Designing a minibinder for integration host factor subunit alpha

This site asks a binder to cover a broad greasy surface of leucines, isoleucines and phenylalanines, accommodate the charged residues around it, and satisfy the backbone hydrogen bonds of exposed strand edges. The target is the alpha subunit of integration host factor, a DNA-bending protein, from Gammaproteobacteria.

Target sequence: MNKVLTKADLVSCLRQQDPNLSGTLATQLTDAFFGEIIDALEKGDDVKLSGLGSFRLRNKKARPGRNPKTGVNTIISSRNVVLFQASQKLKATLKNKSS

Starting binder: DQNSSKEMAEIIIIVLETILEAAKKAGVSKSAFNRLKRAYEVIKKVLLNGLSSSYVKSSVKEIEKERKADLAAKGRKPVAWKDVDMYVQL

Predicted starting complex, target first:
């Protein structure tokens, strides 16, 4: 498996499996899980997944940007990006499941 | 078609389960781990069987309330999630 899973992918999958779940509620549920990880990372600690992977928090600073549809200048707000890097062992497990 | 959606759900469950297990080993607080576990269980049930929106809503509400209270006791506020992107590179 060489796919990147995003928060939007999780939300979409939740809604596909449970069509009565609103997009807002699916997002809130996803955030309920990852919020604990993000709060832990905000303290400056990496969350290490001994032998399974690691989480990193990267803060992308606010900067001027451009809306590509309209060409109007806008501010791309500061945001946090969480990157999970799967270990070799986890990748092997997921690859077997996938094939 | 049906297998692709089911495969994605299984991958997500494995990833989240792995994260939950690692958070336990990394020494997150007992209360944080319990909230992680509760959120994981709701996600898993939605992915496998579906759940009523009212049950999901009340579960999320309680988890968020408890997290906010726990952080407040430590003089902290929850980090805003609305702009958080998550990437799981496999």
């Amino acid at each position: 498996m060489n796919k990147v899973l995003t928060k939007a992918d999780l939300v979409s999958c939740l809604r596909q499996q449970d069509p009565n779940l609103s997009g807002t509620l699916a997002t809130q549920l996803t955030d309920a899980f990852f919020g604990e990880i993000i709060d832990a990372l905000e303290k400056g600690d990496d969350v290490k997944l001994s032998g399974l992977g690691s989480f990193r928090l990267r803060n992308k600073k606010a900067r001027p940007g451009r809306n590509p549809k309209t060409g109007v200048n806008t501010i791309i707000s500061s945001r946090n990006v969480v990157l999970f890097q799967a270990s070799q062992k986890l990748k092997a497990t997921l690859k077997n499941k996938s094939s | 078609d049906q297998n692709s959606s089911k495969e994605m759900a299984e991958i997500i469950i494995i990833v989240l389960e792995t994260i939950l297990e690692a958070a336990k080993k990394a020494g997150v607080s007992k209360s944080a781990f319990n909230r992680l576990k509760r959120a994981y269980e709701v996600i898993k049930k939605v992915l496998l069987n579906g759940l009523s929106s009212s049950y999901v809503k009340s579960s999320v509400k309680e988890i968020e309330k408890e997290r906010k209270a726990d952080l407040a006791a430590k003089g902290r506020k929850p980090v805003a999630w609305k702009d958080v992107d998550m990437y799981v590179q496999l």

The binder has 90 residues, forming three helices and a closing strand. All structures and effects below are computed, plausible but untested by experiment. Each candidate is compared with the parent, the best design so far, and its mutations arrive together, so individual explanations are inferences.

1. E7D, A22K and A39S score level with the parent. In the binder's first helix, Lys22 keeps alanine's contact with target Leu49 and adds a hydrogen bond to the Ser50 backbone. Ser39, in the second helix, still meets target Ala32 and Phe33, while Asp7 finds no lasting partner. Lost backbone bonds along the binder's strand may offset the gain.

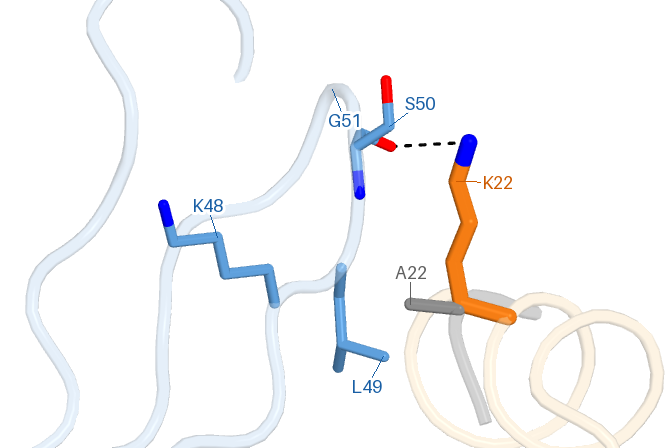
A22K near target Leu49 and Ser50, with the old side chain gray, the new one orange and target residues blue. In every panel, a dashed line is a polar contact in that particular model; the discussion ignores those that don't recur across predictions.

2. R35S, L36Y and D83T are predicted to bind worse. In the second helix, Ser35 cannot keep arginine's salt bridge to target Glu36, and Tyr36 gives up target Phe33 while gaining backbone hydrogen bonds. Loop residue Thr83 loses aspartate's contacts with target Ser77 and Arg79. The new bonds apparently do not repay these losses.

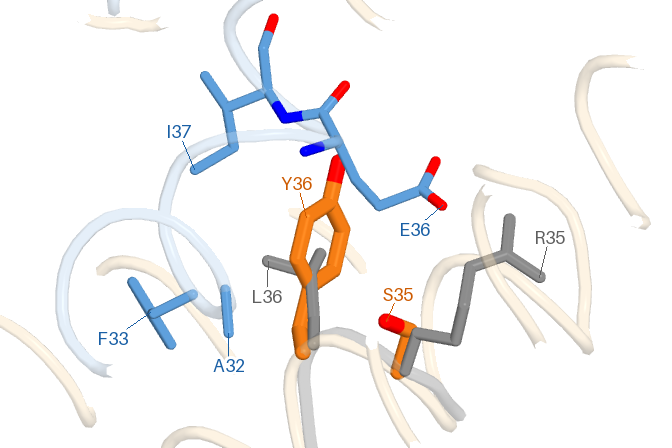
L36Y and R35S beside target Phe33, Glu36 and Ile37.

3. With P78N, W81K and L90W, predicted affinity is essentially unchanged. Terminal Trp90 spreads over target Val4 and Leu5, but loop residue Lys81 leaves target Gly35 and Ile38, bonding to Lys7 through the backbone. Position 78 contributes little either way. Burial gained in one place may balance burial lost in another.

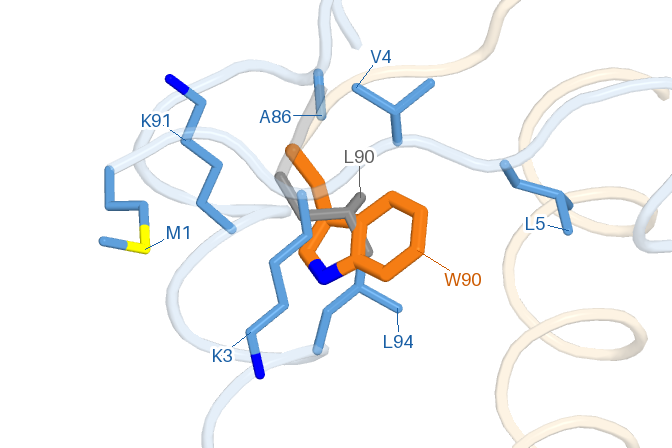
L90W among target Lys3, Val4, Leu5 and Leu94.

4. W81Y, M86A and Q89V score above the parent and are carried forward. Val89 retains its backbone bonds to target Phe84 and Ala86 and adds packing against Leu83 and Gln85. Valine's branched side chain favors strands, which plausibly helps here. Tyr81 settles against target Gln28, Asp31 and Ala32, and the smaller Ala86 still reaches target Phe34.

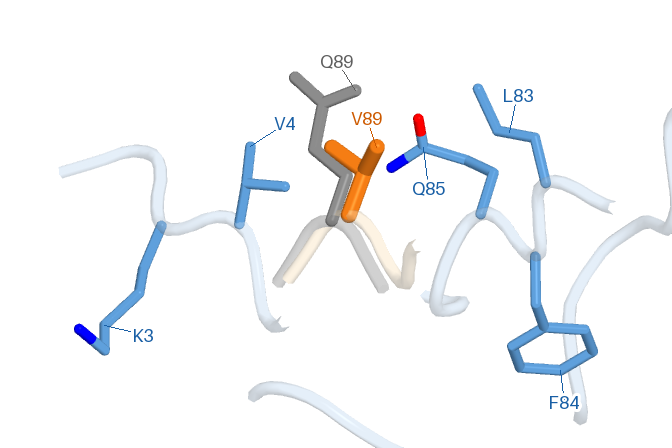
Q89V alongside target Leu83, Phe84 and Gln85.

5. Predicted affinity is far lower with L16D, K57Q and V88F. Binder Leu16 rests on target Phe33, whereas Asp16 makes no stable contact; a carboxylate beside that greasy surface is a likely liability. Phe88 touches more of the target than valine does, including Thr6 and Phe34, without rescuing the candidate. Gln57 preserves the contact with target Leu25.

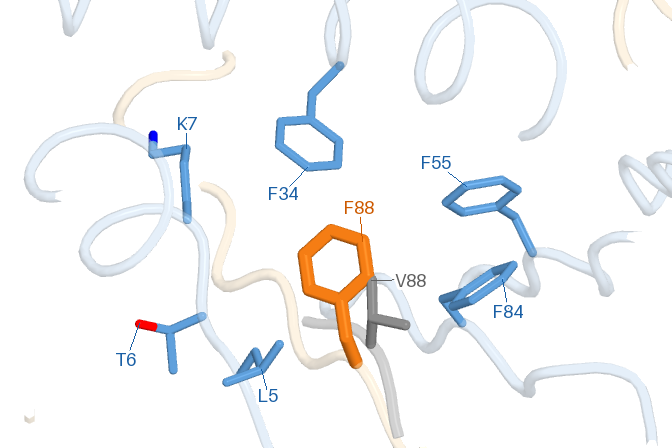
V88F among target Leu5, Thr6, Phe34 and Phe84.

6. S5P, K6A and R67I are predicted to destabilize the complex. In the third helix, Arg67 pairs with target Asp39 and bonds to the Gly35 backbone; isoleucine can do neither and only rests against Glu36. Pro5 likewise drops serine's hydrogen bonds to target Gln16 and Gln17, while position 6 stays marginal. Lost polar pairing is a reasonable explanation.

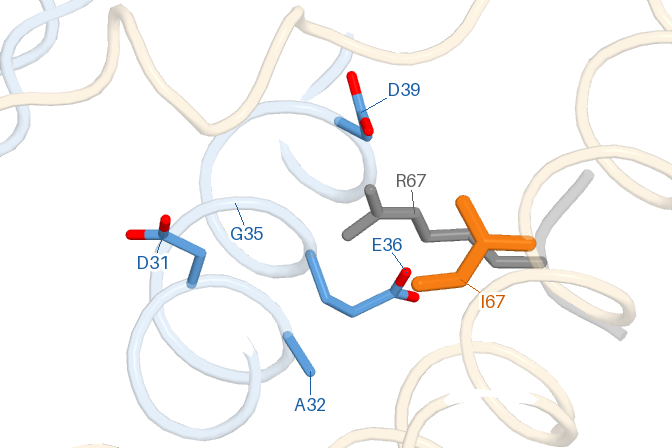
R67I facing target Gly35, Glu36 and Asp39.

7. The candidate with T18V, I19L and G50R scores below the parent. In the first helix, Val18 adds target Phe84 and Leu19 adds Phe34, while loop residue Arg50 engages nothing consistently. Nearby, binder Ala22 loses target Leu52 and Phe84. The helix may sit differently, but the contacts offer no clear explanation.

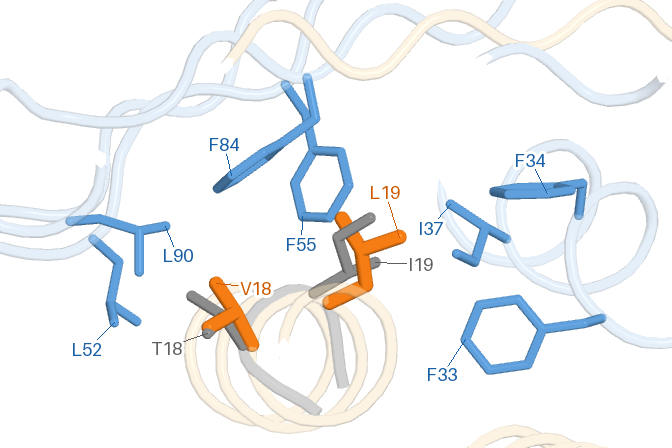
I19L and T18V near target Phe33, Phe34, Leu52 and Phe84.

8. A86F, V88I and V89N lower the predicted affinity. Phe86 reaches more target side chains but loses alanine's backbone bond to Lys7. Asn89 gains a hydrogen bond to target Gln85 and gives up Leu83, while Ile88 adds packing on Leu5. Bulk at 86 and a weaker strand former at 89 may compromise the strand's fit.

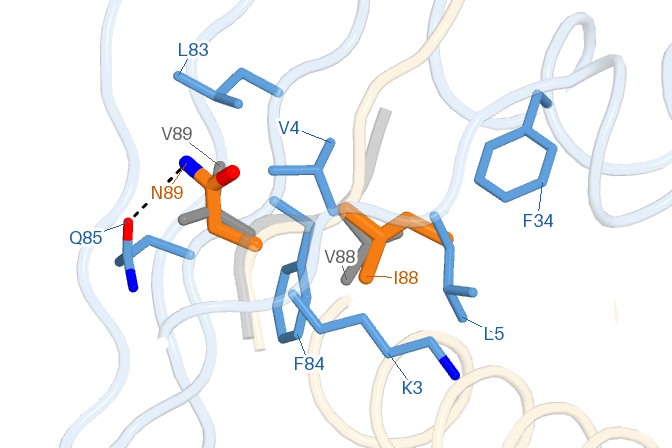
V89N and V88I beside target Leu5, Leu83, Phe84 and Gln85.

9. S5Q, P78W and Y81M give a candidate predicted to bind worse. Of tyrosine's partners on the target, Met81 keeps Asp31 but not Gln28 or Ala32, suggesting that a flat ring covers this helix face better. Gln5 loses serine's hydrogen bonds, as proline does, and Trp78 finds nothing steady to hold.

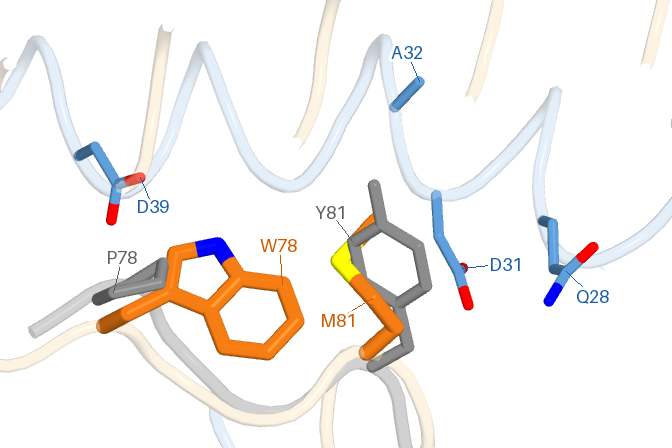
Y81M and P78W with target Gln28, Asp31, Ala32 and Asp39.

10. L47R, D83S and V84E score far below the parent. Binder Leu47, in the second helix, lies against target Cys13 and Leu14, and Val84 against Phe34 and Ile38. Arg47 turns to target Gln17, Glu84 disengages, and Ser83 loses the backbone pairing with target Asn80. Putting charges at two nonpolar contacts probably accounts for much of the drop.

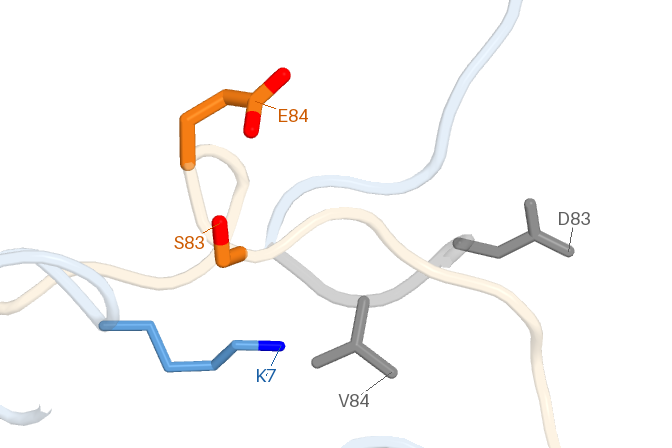
V84E and D83S near target Lys7, with the old binder laid onto the new pose.

11. L47P, R67Y and V88T are predicted to bind much worse. No reliable bound arrangement emerges, so new contacts cannot be read. On general chemistry, Pro47 could disrupt its helix, Tyr67 removes the charge facing target Asp39, and Thr88 brings a hydroxyl to the contact with target Phe84.

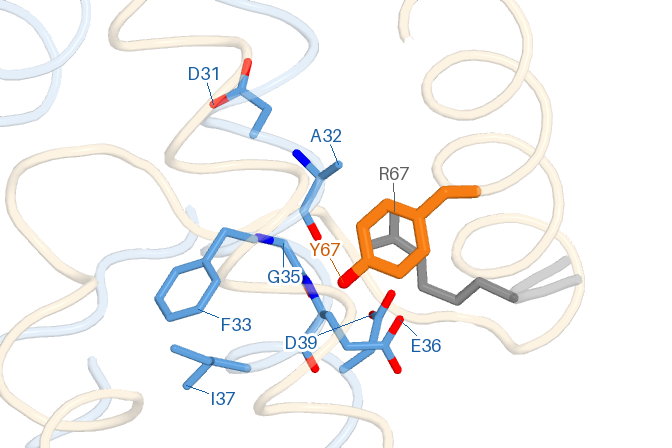
R67Y near target Gly35, Glu36 and Asp39, with the variant laid onto the parent's pose.

12. A23L, V56K and D83G are predicted to destabilize the complex severely. Binder Val56, in the third helix, nestles against target Leu21 and Leu25; lysine holds neither, again suggesting a cost for charge on a greasy patch. Gly83 loses the backbone pairing with target Asn80 and may loosen the loop. Leu23 gains target Ile37, but the candidate is not rescued.

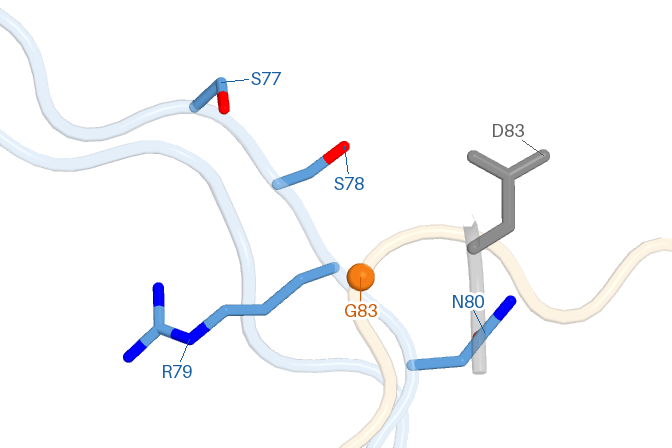
D83G beside target Ser78, Arg79 and Asn80.

13. Predicted affinity is higher with E7L, I19M and A39L, and this candidate becomes the parent. Leu7 lies against target Lys97 and Ser98, where neither glutamate nor aspartate holds steadily. Met19 trades target Phe33 for Phe34, keeping Phe55 and Phe84, and Leu39 covers target Ala32 as well as Phe33. Added nonpolar burial may explain the gain. Leucine at 19 also reaches Phe34 in a lower-scoring candidate, so that contact alone is not enough.

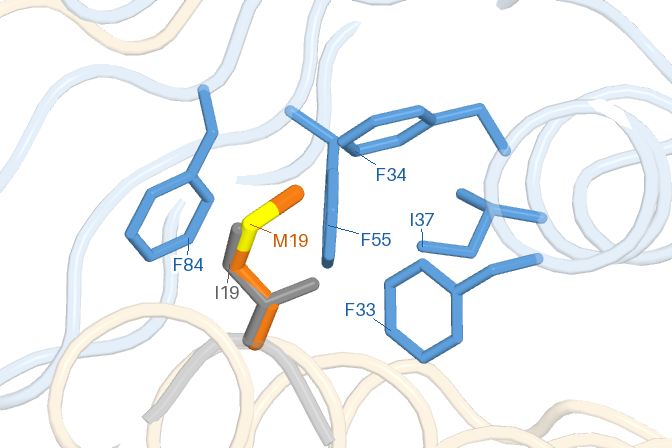
I19M among target Phe33, Phe34, Phe55 and Phe84.

14. A26L, R67H and Y87K score below the new parent. His67 forms hydrogen bonds to target Glu36 and Asp39 but lacks arginine's salt bridge. Lys87 keeps its backbone pairing yet loses tyrosine's packing on target Val81. These losses seem to outweigh the wider reach of Leu26, in the first helix, across target Leu41, Val47 and Phe55.

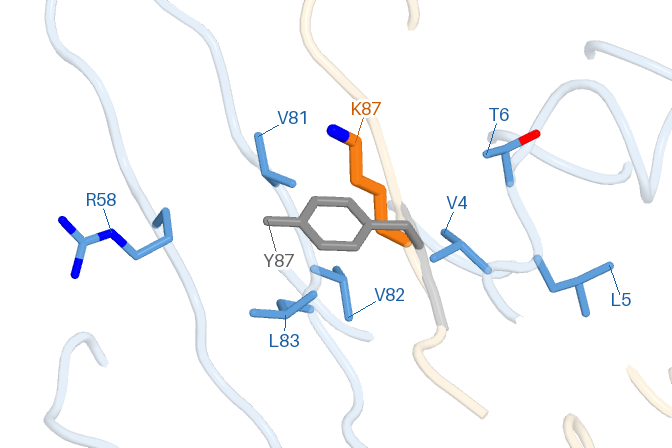
Y87K near target Val4, Val81 and Val82.

15. E21K, A32Q and D83Q make no appreciable difference to the score. Lys21 meets target Leu52 just as glutamate does, suggesting that charge matters little at this helix position, and Gln32 adds contact with target Ala40. Gln83 bonds to target Ser78 and preserves the Asn80 backbone pairing that serine and glycine lose. The parent stays.

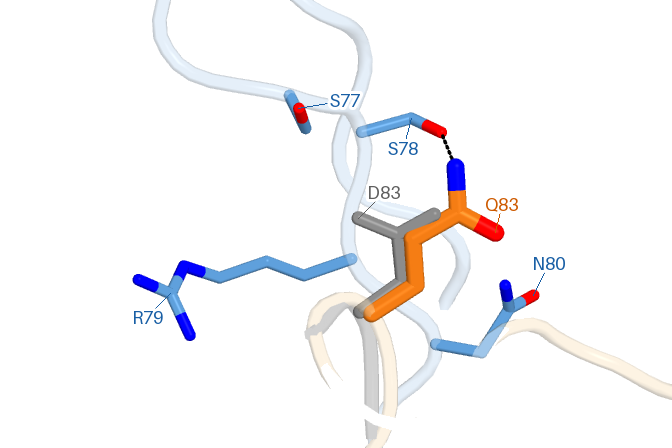
D83Q beside target Ser78, Arg79 and Asn80.

16. T18L, L47V and L51N are predicted to bind far worse. Shorter Val47 retains target Cys13 but no longer reaches Leu14 or Gln17, so being nonpolar may not suffice there. Leu18 adds target Phe84 while binder Ala22 loses Leu52, echoing the candidate with Val18. Loop residue Asn51 keeps the backbone bond to target Asp18.

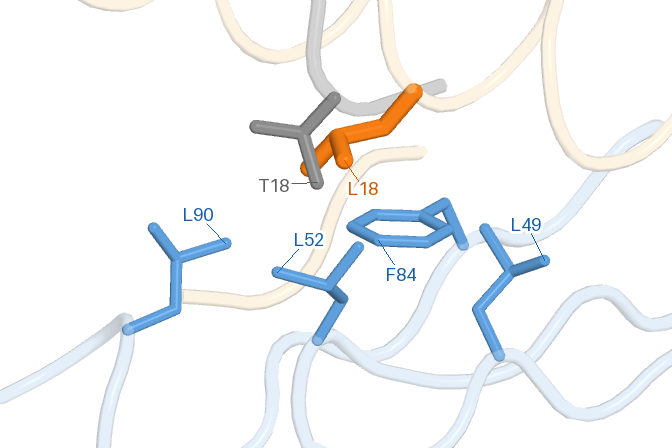
T18L among target Leu49, Leu52, Phe84 and Leu90.

The best design is candidate 13, carrying E7L, I19M, A39L, W81Y, M86A and Q89V. It scores far above the starting binder, with a confidently predicted interface.

Final binder: DQNSSKLMAEIIIIVLETMLEAAKKAGVSKSAFNRLKRLYEVIKKVLLNGLSSSYVKSSVKEIEKERKADLAAKGRKPVAYKDVDAYVVL

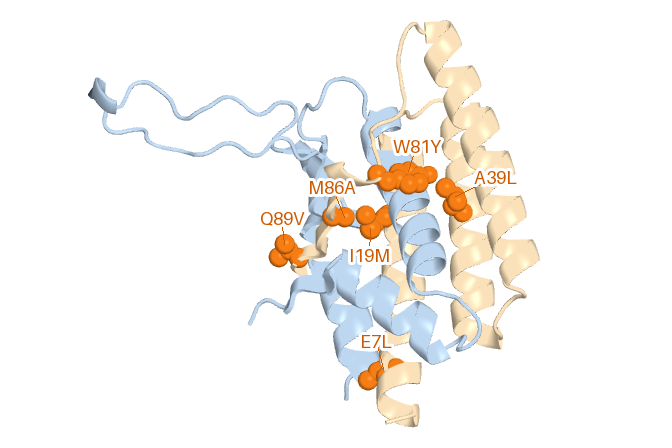
The final complex, with the target pale blue, the binder pale orange and side chains that differ from the start as orange spheres.

The predictions favor well-fitted nonpolar side chains on the binder's helices: Leu16, Met19, Leu36 and Leu39 against the target's phenylalanine-rich center, Leu47 against Cys13 and Leu14, Val56 against Leu21 and Leu25, and Leu7 along Lys97. They also favor a binder strand that keeps its backbone pairing, with compact Val84, Ala86, Val88 and Val89, and aromatic rings at 81 and 87. At the polar rim, the preferred binder residues are Arg35 and Arg67, facing target Glu36 and Asp39, and Ser5, facing Gln16 and Gln17.

The changes to avoid, on these predictions, are charges at binder positions 16, 47, 56 and 84, a shorter side chain or proline at 47, and loss of arginine at 67. More contact is no guarantee of a better score: every candidate that replaces binder Thr18 or Val88 scores lower, though always with other mutations present.